The site considered here is built mostly from loops, in which acidic side chains lie alongside an arginine, an exposed isoleucine and a tyrosine. A binder has to cover the nonpolar surfaces while offering nearby charges and backbone groups a substitute for the water it displaces. The target is an AbiEi family antitoxin domain-containing protein of a type IV toxin-antitoxin system from Eubacteriales, and the sequence shown may be one domain of it.

Target sequence: MISNDELCNAFAKKKGILQTYELYDLGLSKYEIKNLLQADVLERIMKGYFKLAAKDFTEAELIQRLYPDSVICMDSALFYYGYSDRTPIEWYLAVDKDISKARFNIDYPQIKPYYLEPYLLKLGVENGLFEQLHLKIFSRDRVICDCLFYEMKMDIEIFNKAILNYIKDPQKNISKLMEYAKVRKVEKKVYNKIGTWL

Starting design, an 81-residue minibinder: MREAGWVKEAYRRYKNSPFAPEIIRLLARAAAAEDAEEFVRIMEELLAYAAEFGGEDDPFFNGPVFKRQKHLYRRLKRELA

The complexes described below are computer models, and every binding outcome is a prediction drawn from them rather than a measurement.

The starting design meets the target with two helices. On helix 1, Glu9 and Arg13 form salt bridges with the target's Arg86 and Glu90 respectively, and both rest against its Ile89. On helix 4, Lys67, Arg68, Arg74 and Arg78 pair with target carboxylates, while His71 lies against the target's Tyr108. Each design is made from the template, meaning the best design so far, and is compared with it. All changes are in the binder.

## Design 1: position 77

With arginine in place of Lys77, the design ranks about the same as the starting sequence. Neither side chain at this helix 4 position keeps steady contact with the target, and the exchange preserves the positive charge. Nearby, the binder's Arg74 gains a salt bridge with the target's Asp56, to no evident advantage. The template is unchanged.

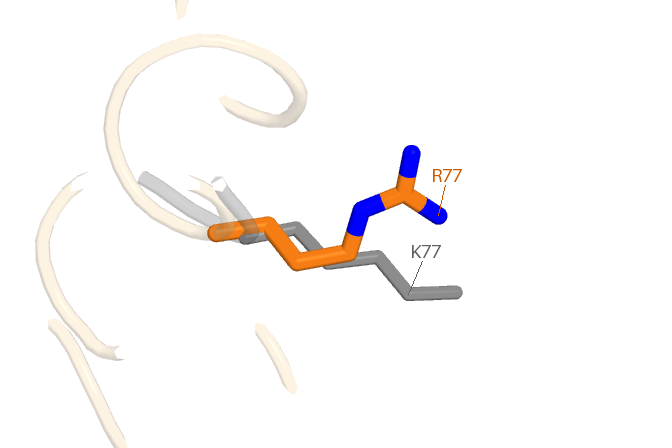
Arginine in place of Lys77, with no target residue near enough to draw; close-ups show the old side chain in gray, the new one in orange and any target residues in blue. The close-ups each come from a single predicted structure, whose polar contacts are dashed; the text goes by what most predictions agree on, which may be fewer bonds.

## Design 2: position 18

Glycine in place of Pro18 is predicted to bind better. This loop position has no lasting contact with the target in either form, and elsewhere the binder's Pro64 loses its packing against the target's Ile89, so the contacts do not explain the gain. Proline restricts the backbone and glycine frees it, which may let the helices settle more favorably. This design becomes the template.

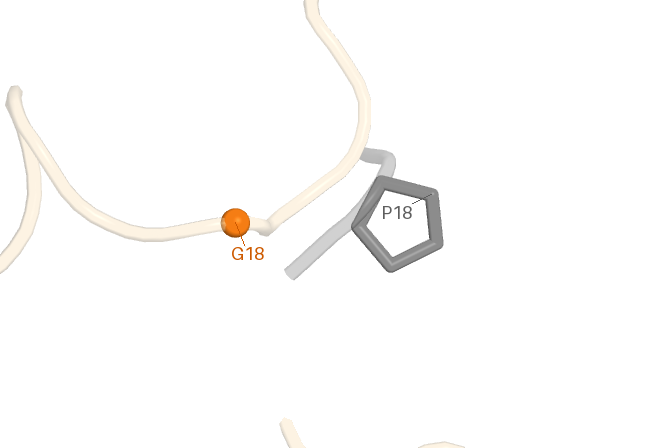
Glycine in place of Pro18, with the old binder laid onto the new pose and no target residue in range.

## Design 3: positions 44 and 77

Aspartate in place of Glu44, together with arginine in place of Lys77, ranks far worse. Both positions lack steady target contacts before and after. Because Arg77 made little difference on the previous template, suspicion falls on Asp44 in helix 3, although it is not tested alone. Aspartate is a poorer helix former than glutamate and could unsettle the fold. Neither change is kept.

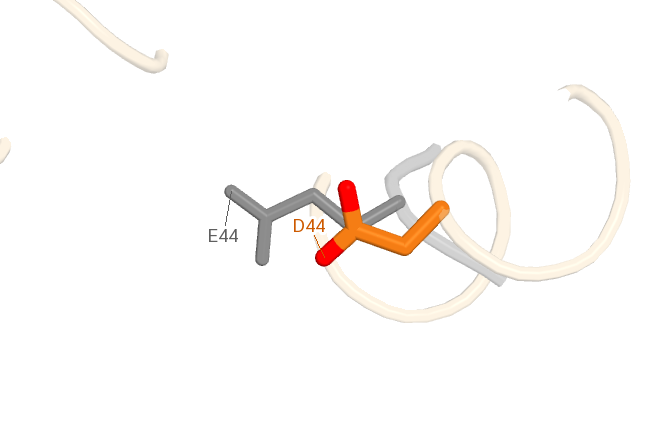
Aspartate in place of Glu44, with no target residue close enough to show.

## Design 4: position 55

Serine in place of Gly55 is strongly disfavored by the calculation. This loop residue makes no steady target contact as glycine or as serine, so the cause is probably indirect. Glycine can adopt backbone angles that are costly for other residues, and the loop may need such a turn to position the helices. The template retains Gly55.

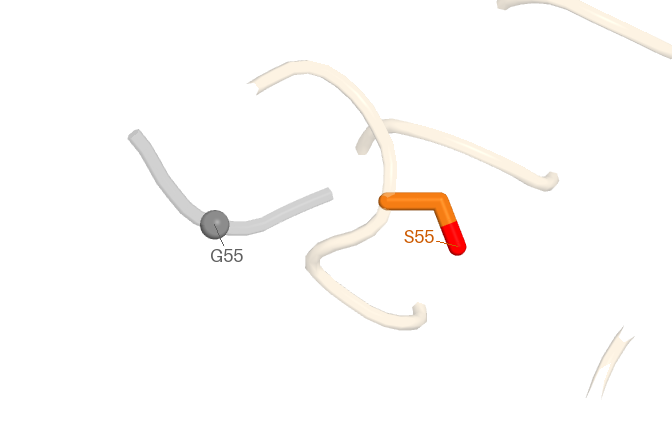
Serine in place of Gly55, with the old binder superposed on the new pose and no target residue nearby.

## Design 5: positions 71 and 74

Isoleucine in place of His71 and aspartate in place of Arg74 give a design predicted to bind far worse. In the template, His71 packs against the target's Tyr108 and Arg74 forms a salt bridge with its Glu43. The variant cannot be placed reliably, so its contacts are unknown. Isoleucine lacks a flat ring to lay against tyrosine, and aspartate could repel the former acidic partner. Either might contribute, and both are discarded.

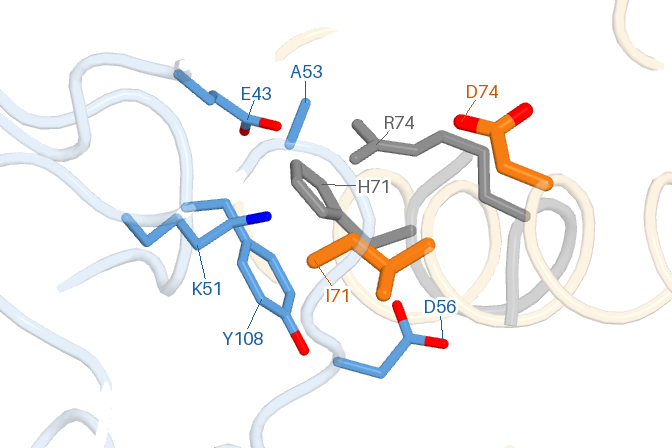
Isoleucine in place of His71 and aspartate in place of Arg74, laid onto the earlier pose near the target's Glu43, Lys51, Asp56 and Tyr108.

## Design 6: positions 9 and 13

The design with arginine in place of Glu9 and methionine in place of Arg13 ranks far worse. The original helix 1 residues flank the target's Ile89, with Glu9 bridging to Arg86 and Arg13 to Glu90. The changes remove both charge pairs, and Arg9 would bring a positive charge toward the target's Arg86. That repulsion is a plausible cause, but the model finds no dependable pose and the two effects cannot be separated. The template stands.

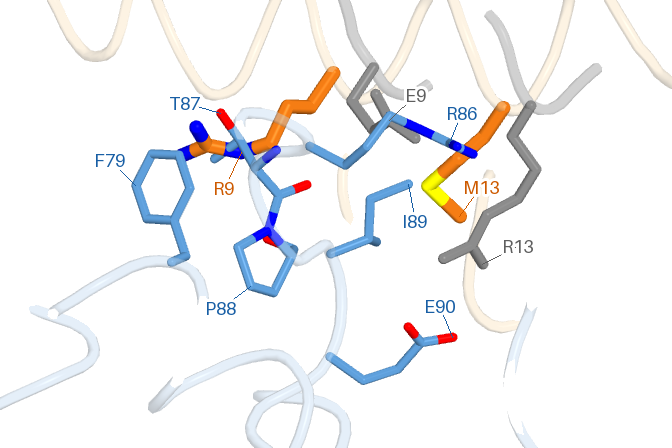
Arginine in place of Glu9 and methionine in place of Arg13, laid onto the earlier pose beside the target's Arg86, Ile89 and Glu90.

## Design 7: positions 12 and 13

Tryptophan in place of Arg12, combined with histidine in place of Arg13, is heavily disfavored by the calculation. In the template, Arg12 lies against the target's Arg86 despite their like charges, and Arg13 contacts its Ile89 and Glu90. The variant's placement is uncertain. Any relief of repulsion appears to be outweighed, perhaps because rigid rings fit this polar edge less readily than flexible arginines do. Both changes are dropped.

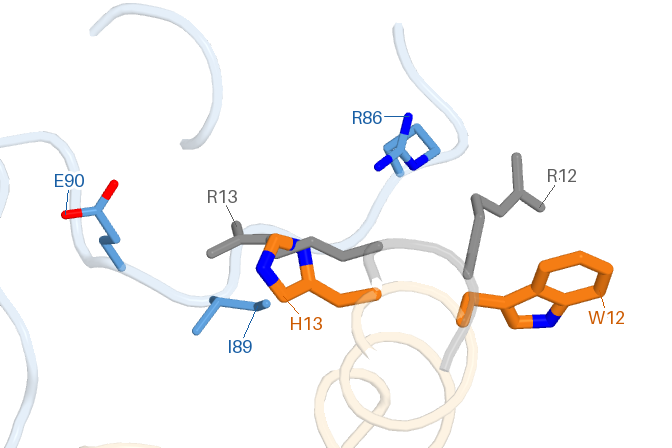
Tryptophan in place of Arg12 and histidine in place of Arg13, with the target's Arg86, Ile89 and Glu90.

## Design 8: positions 8 and 69

With arginine in place of Lys8 and methionine in place of Gln69, the design ranks better. The positions lie on helices 1 and 4, next in sequence to the interface residues Glu9 and Arg68, yet neither holds a steady target contact before or after. The changes may help stabilize the binding helices, but the contacts give no explanation and the credit cannot be divided. Both pass into the template.

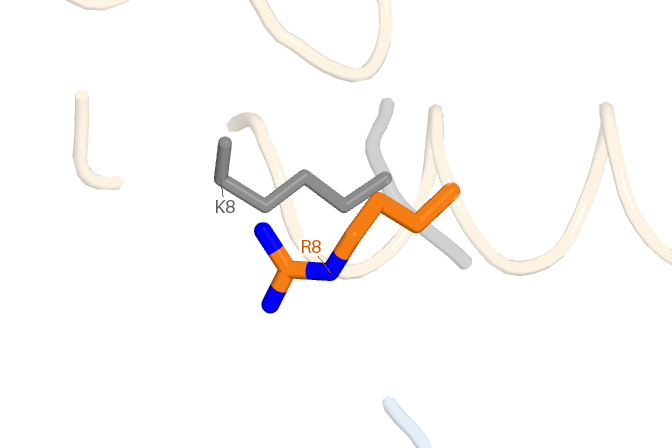
Arginine in place of Lys8, with no target residue within drawing distance.

## Design 9: positions 10 and 75

Aspartate in place of Ala10, paired with histidine in place of Arg75, is predicted to bind far worse. Ala10 only grazes the target's Ile89, and Arg75 is just within reach of its Thr58. No trustworthy pose emerges for the variant. A carboxylate at position 10 could be stranded against a nonpolar side chain, while histidine at 75 gives up most of a positive charge near an acidic surface. Neither is carried forward.

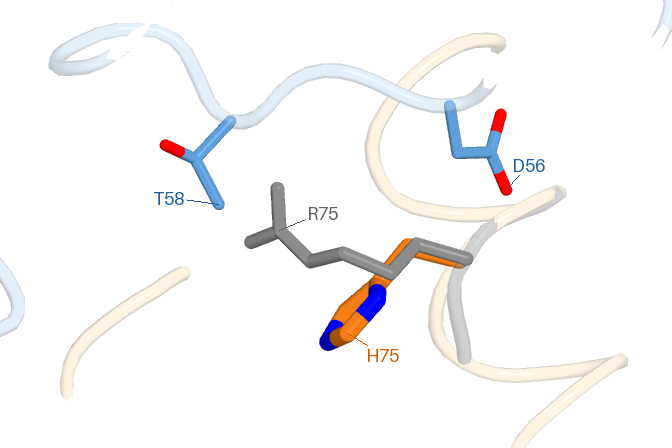
Histidine in place of Arg75, laid onto the earlier pose near the target's Asp56 and Thr58.

## Design 10: positions 6 and 71

Arginine in place of Trp6 with tyrosine in place of His71 ranks far worse. The template's Trp6 packs against the target's Thr87, and His71 against its Tyr108, whereas the variant has no well-defined position on the target. Arginine exchanges a broad aromatic surface for a flexible charged one, and tyrosine may be too long for the space histidine occupies. The loss could come from either, and the template is retained.

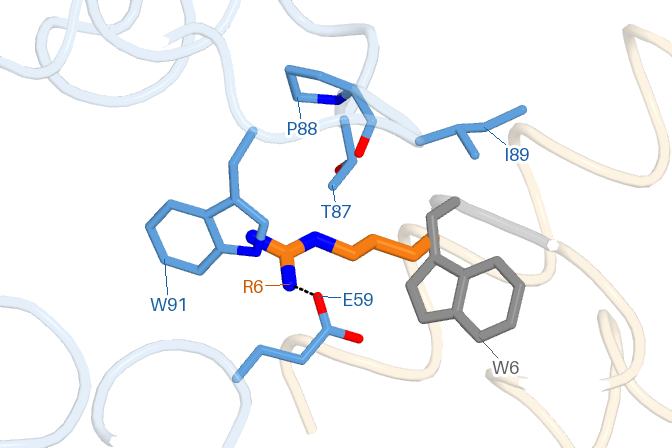
Arginine in place of Trp6, with the target's Glu59, Thr87, Pro88, Ile89 and Trp91.

## Design 11: position 13

Isoleucine in place of Arg13 is predicted to bind about as well as the template. It keeps the packing against the target's Ile89 and gives up the salt bridge with Glu90. Elsewhere, the binder's Arg74 gains a salt bridge with the target's Glu43 while approaching the like-charged Lys51, and the binder's Lys67 loses contact with Tyr108.

The Glu90 pairing therefore appears dispensable, provided that position 13 still covers Ile89. Its loss alone is unlikely to account for designs 6 and 7. With no clear gain, the template keeps Arg13.

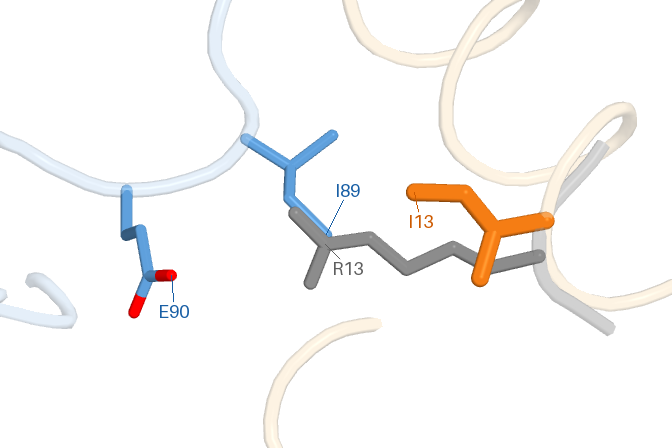
Isoleucine in place of Arg13, beside the target's Ile89 and Glu90.

## Design 12: positions 6 and 10

The combination of tyrosine in place of Trp6 and leucine in place of Ala10 is strongly disfavored by the calculation. Both new side chains pack against the target's Ile89, but position 6 no longer contacts Thr87. More nonpolar surface around Ile89 is thus not enough. Leucine may crowd a gap suited to alanine, or tyrosine may cover the loop less well than tryptophan. The pair is not adopted.

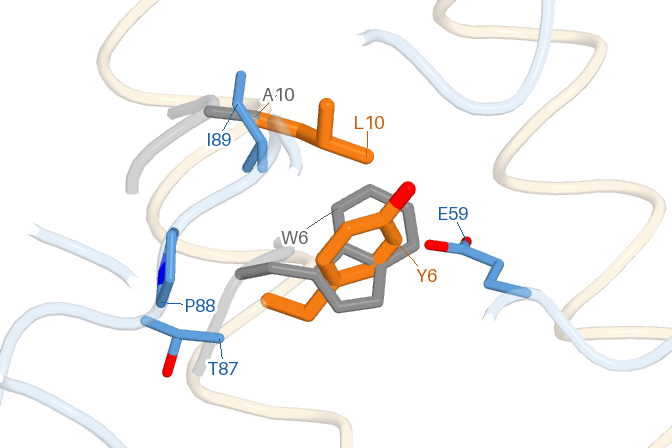
Tyrosine in place of Trp6 and leucine in place of Ala10, with the target's Glu59, Thr87, Pro88 and Ile89.

## Design 13: positions 78 and 79

Glycine in place of Arg78, along with arginine in place of Glu79, is favored by the calculation. Arg78 had formed a salt bridge with the target's Asp56, and neither new residue engages the target steadily. The contacts do not account for the improvement, although they suggest that this bridge at the end of helix 4 is expendable. The pair makes the binder slightly more positive overall, which may suit the acidic site. Both changes enter the template.

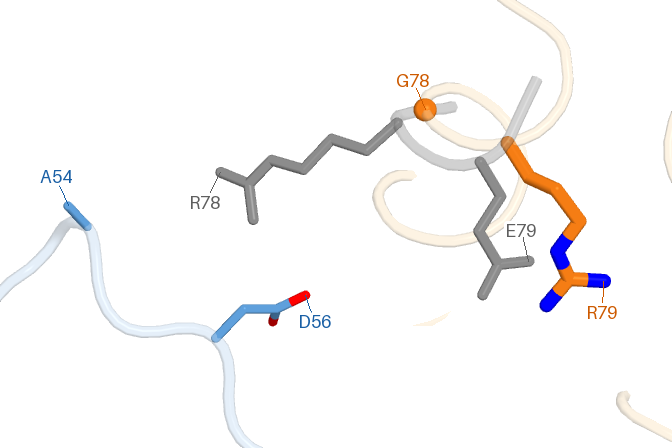
Glycine in place of Arg78 and arginine in place of Glu79, near the target's Ala54 and Asp56.

## Design 14: positions 9 and 68

With glutamine in place of Glu9 and leucine in place of Arg68, the design is predicted to bind far worse, and its pose is unresolved. In the template, Glu9 pairs with the target's Arg86. Arg68 forms a salt bridge with the target's Glu59, hydrogen bonds to the backbone of Pro88 and Ile89, and packs against Tyr108. Glutamine lacks the charge for the former role, and leucine can make none of the polar interactions of the latter. These losses probably matter, in unknown proportion, and neither change is kept.

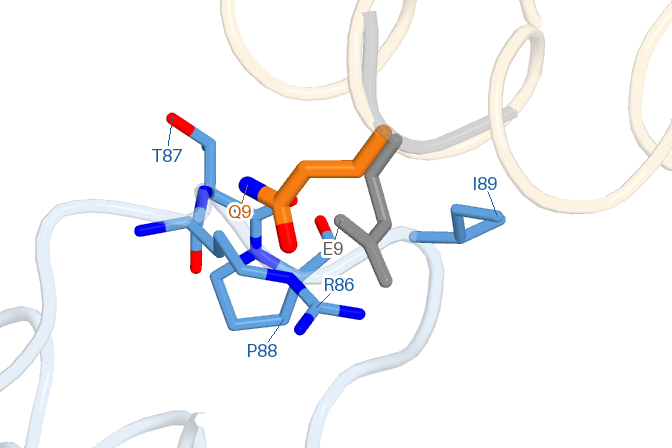
Glutamine in place of Glu9, laid onto the earlier pose beside the target's Arg86, Thr87, Pro88 and Ile89.

## Design 15: positions 68 and 71

Methionine in place of Arg68 and phenylalanine in place of His71 rank far worse. Met68 packs against the target's Ile89, Tyr108 and Gln110, and Phe71 maintains the contact with Tyr108, but the Glu59 salt bridge and the backbone hydrogen bonds disappear. The binder's Trp6 also shifts from Thr87 to Ile89, and its Lys67 loses contact with Tyr108. Nonpolar packing seems a poor substitute for the polar network of Arg68, though Phe71 may share responsibility. The template is unchanged.

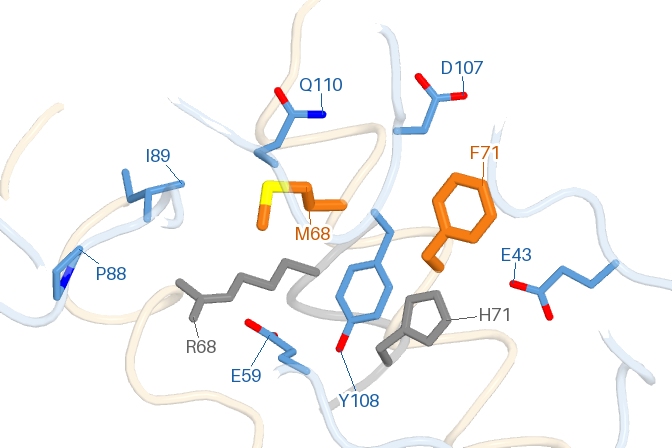
Methionine in place of Arg68 and phenylalanine in place of His71, with target residues including Glu59, Pro88, Ile89, Tyr108 and Gln110.

## What the predictions favor at this site

The best design overall is design 13, which carries Arg8, Gly18, Met69, Gly78 and Arg79. It ranks far better than the starting design, and its interface is modelled with confidence.

Final sequence: MREAGWVREAYRRYKNSGFAPEIIRLLARAAAAEDAEEFVRIMEELLAYAAEFGGEDDPFFNGPVFKRMKHLYRRLKGRLA

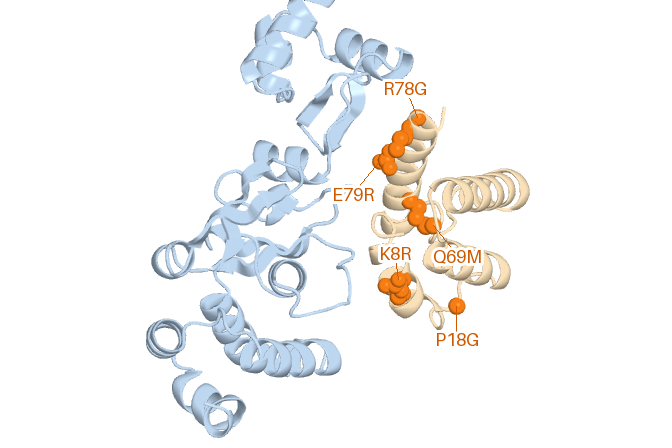
The final complex, with the target in pale blue, the binder in pale orange and the side chains that differ from the start as orange spheres.

The predictions favor preserving a central interface around the target's loop from Arg86 to Glu90. On helix 1, this means a large aromatic Trp6 against Thr87, an acidic Glu9 opposite Arg86 and a small Ala10 against Ile89. Arg12 lies beside the target's Arg86 and, in the final model, also pairs with its Glu157. Position 13 covers Ile89 and accepts either arginine or isoleucine.

On helix 4, the calculation favors Arg68, which can satisfy the target's Glu59 and loop backbone together, and the compact ring of His71 against Tyr108. Support for these central positions, apart from 13, comes from paired changes, so their individual weights are uncertain. The binder's Lys67 pairs with Asp107 and its Pro64 packs against Gln110, but neither is varied.

Designs are disfavored when they reverse charges opposite charged partners, exchange Arg68 for a nonpolar residue, put charge or bulk at position 10, or replace the loop residue Gly55 with serine. None of the retained substitutions makes steady contact with the target, so the predicted gains appear to come from the surrounding scaffold and periphery while the central contacts stay in place.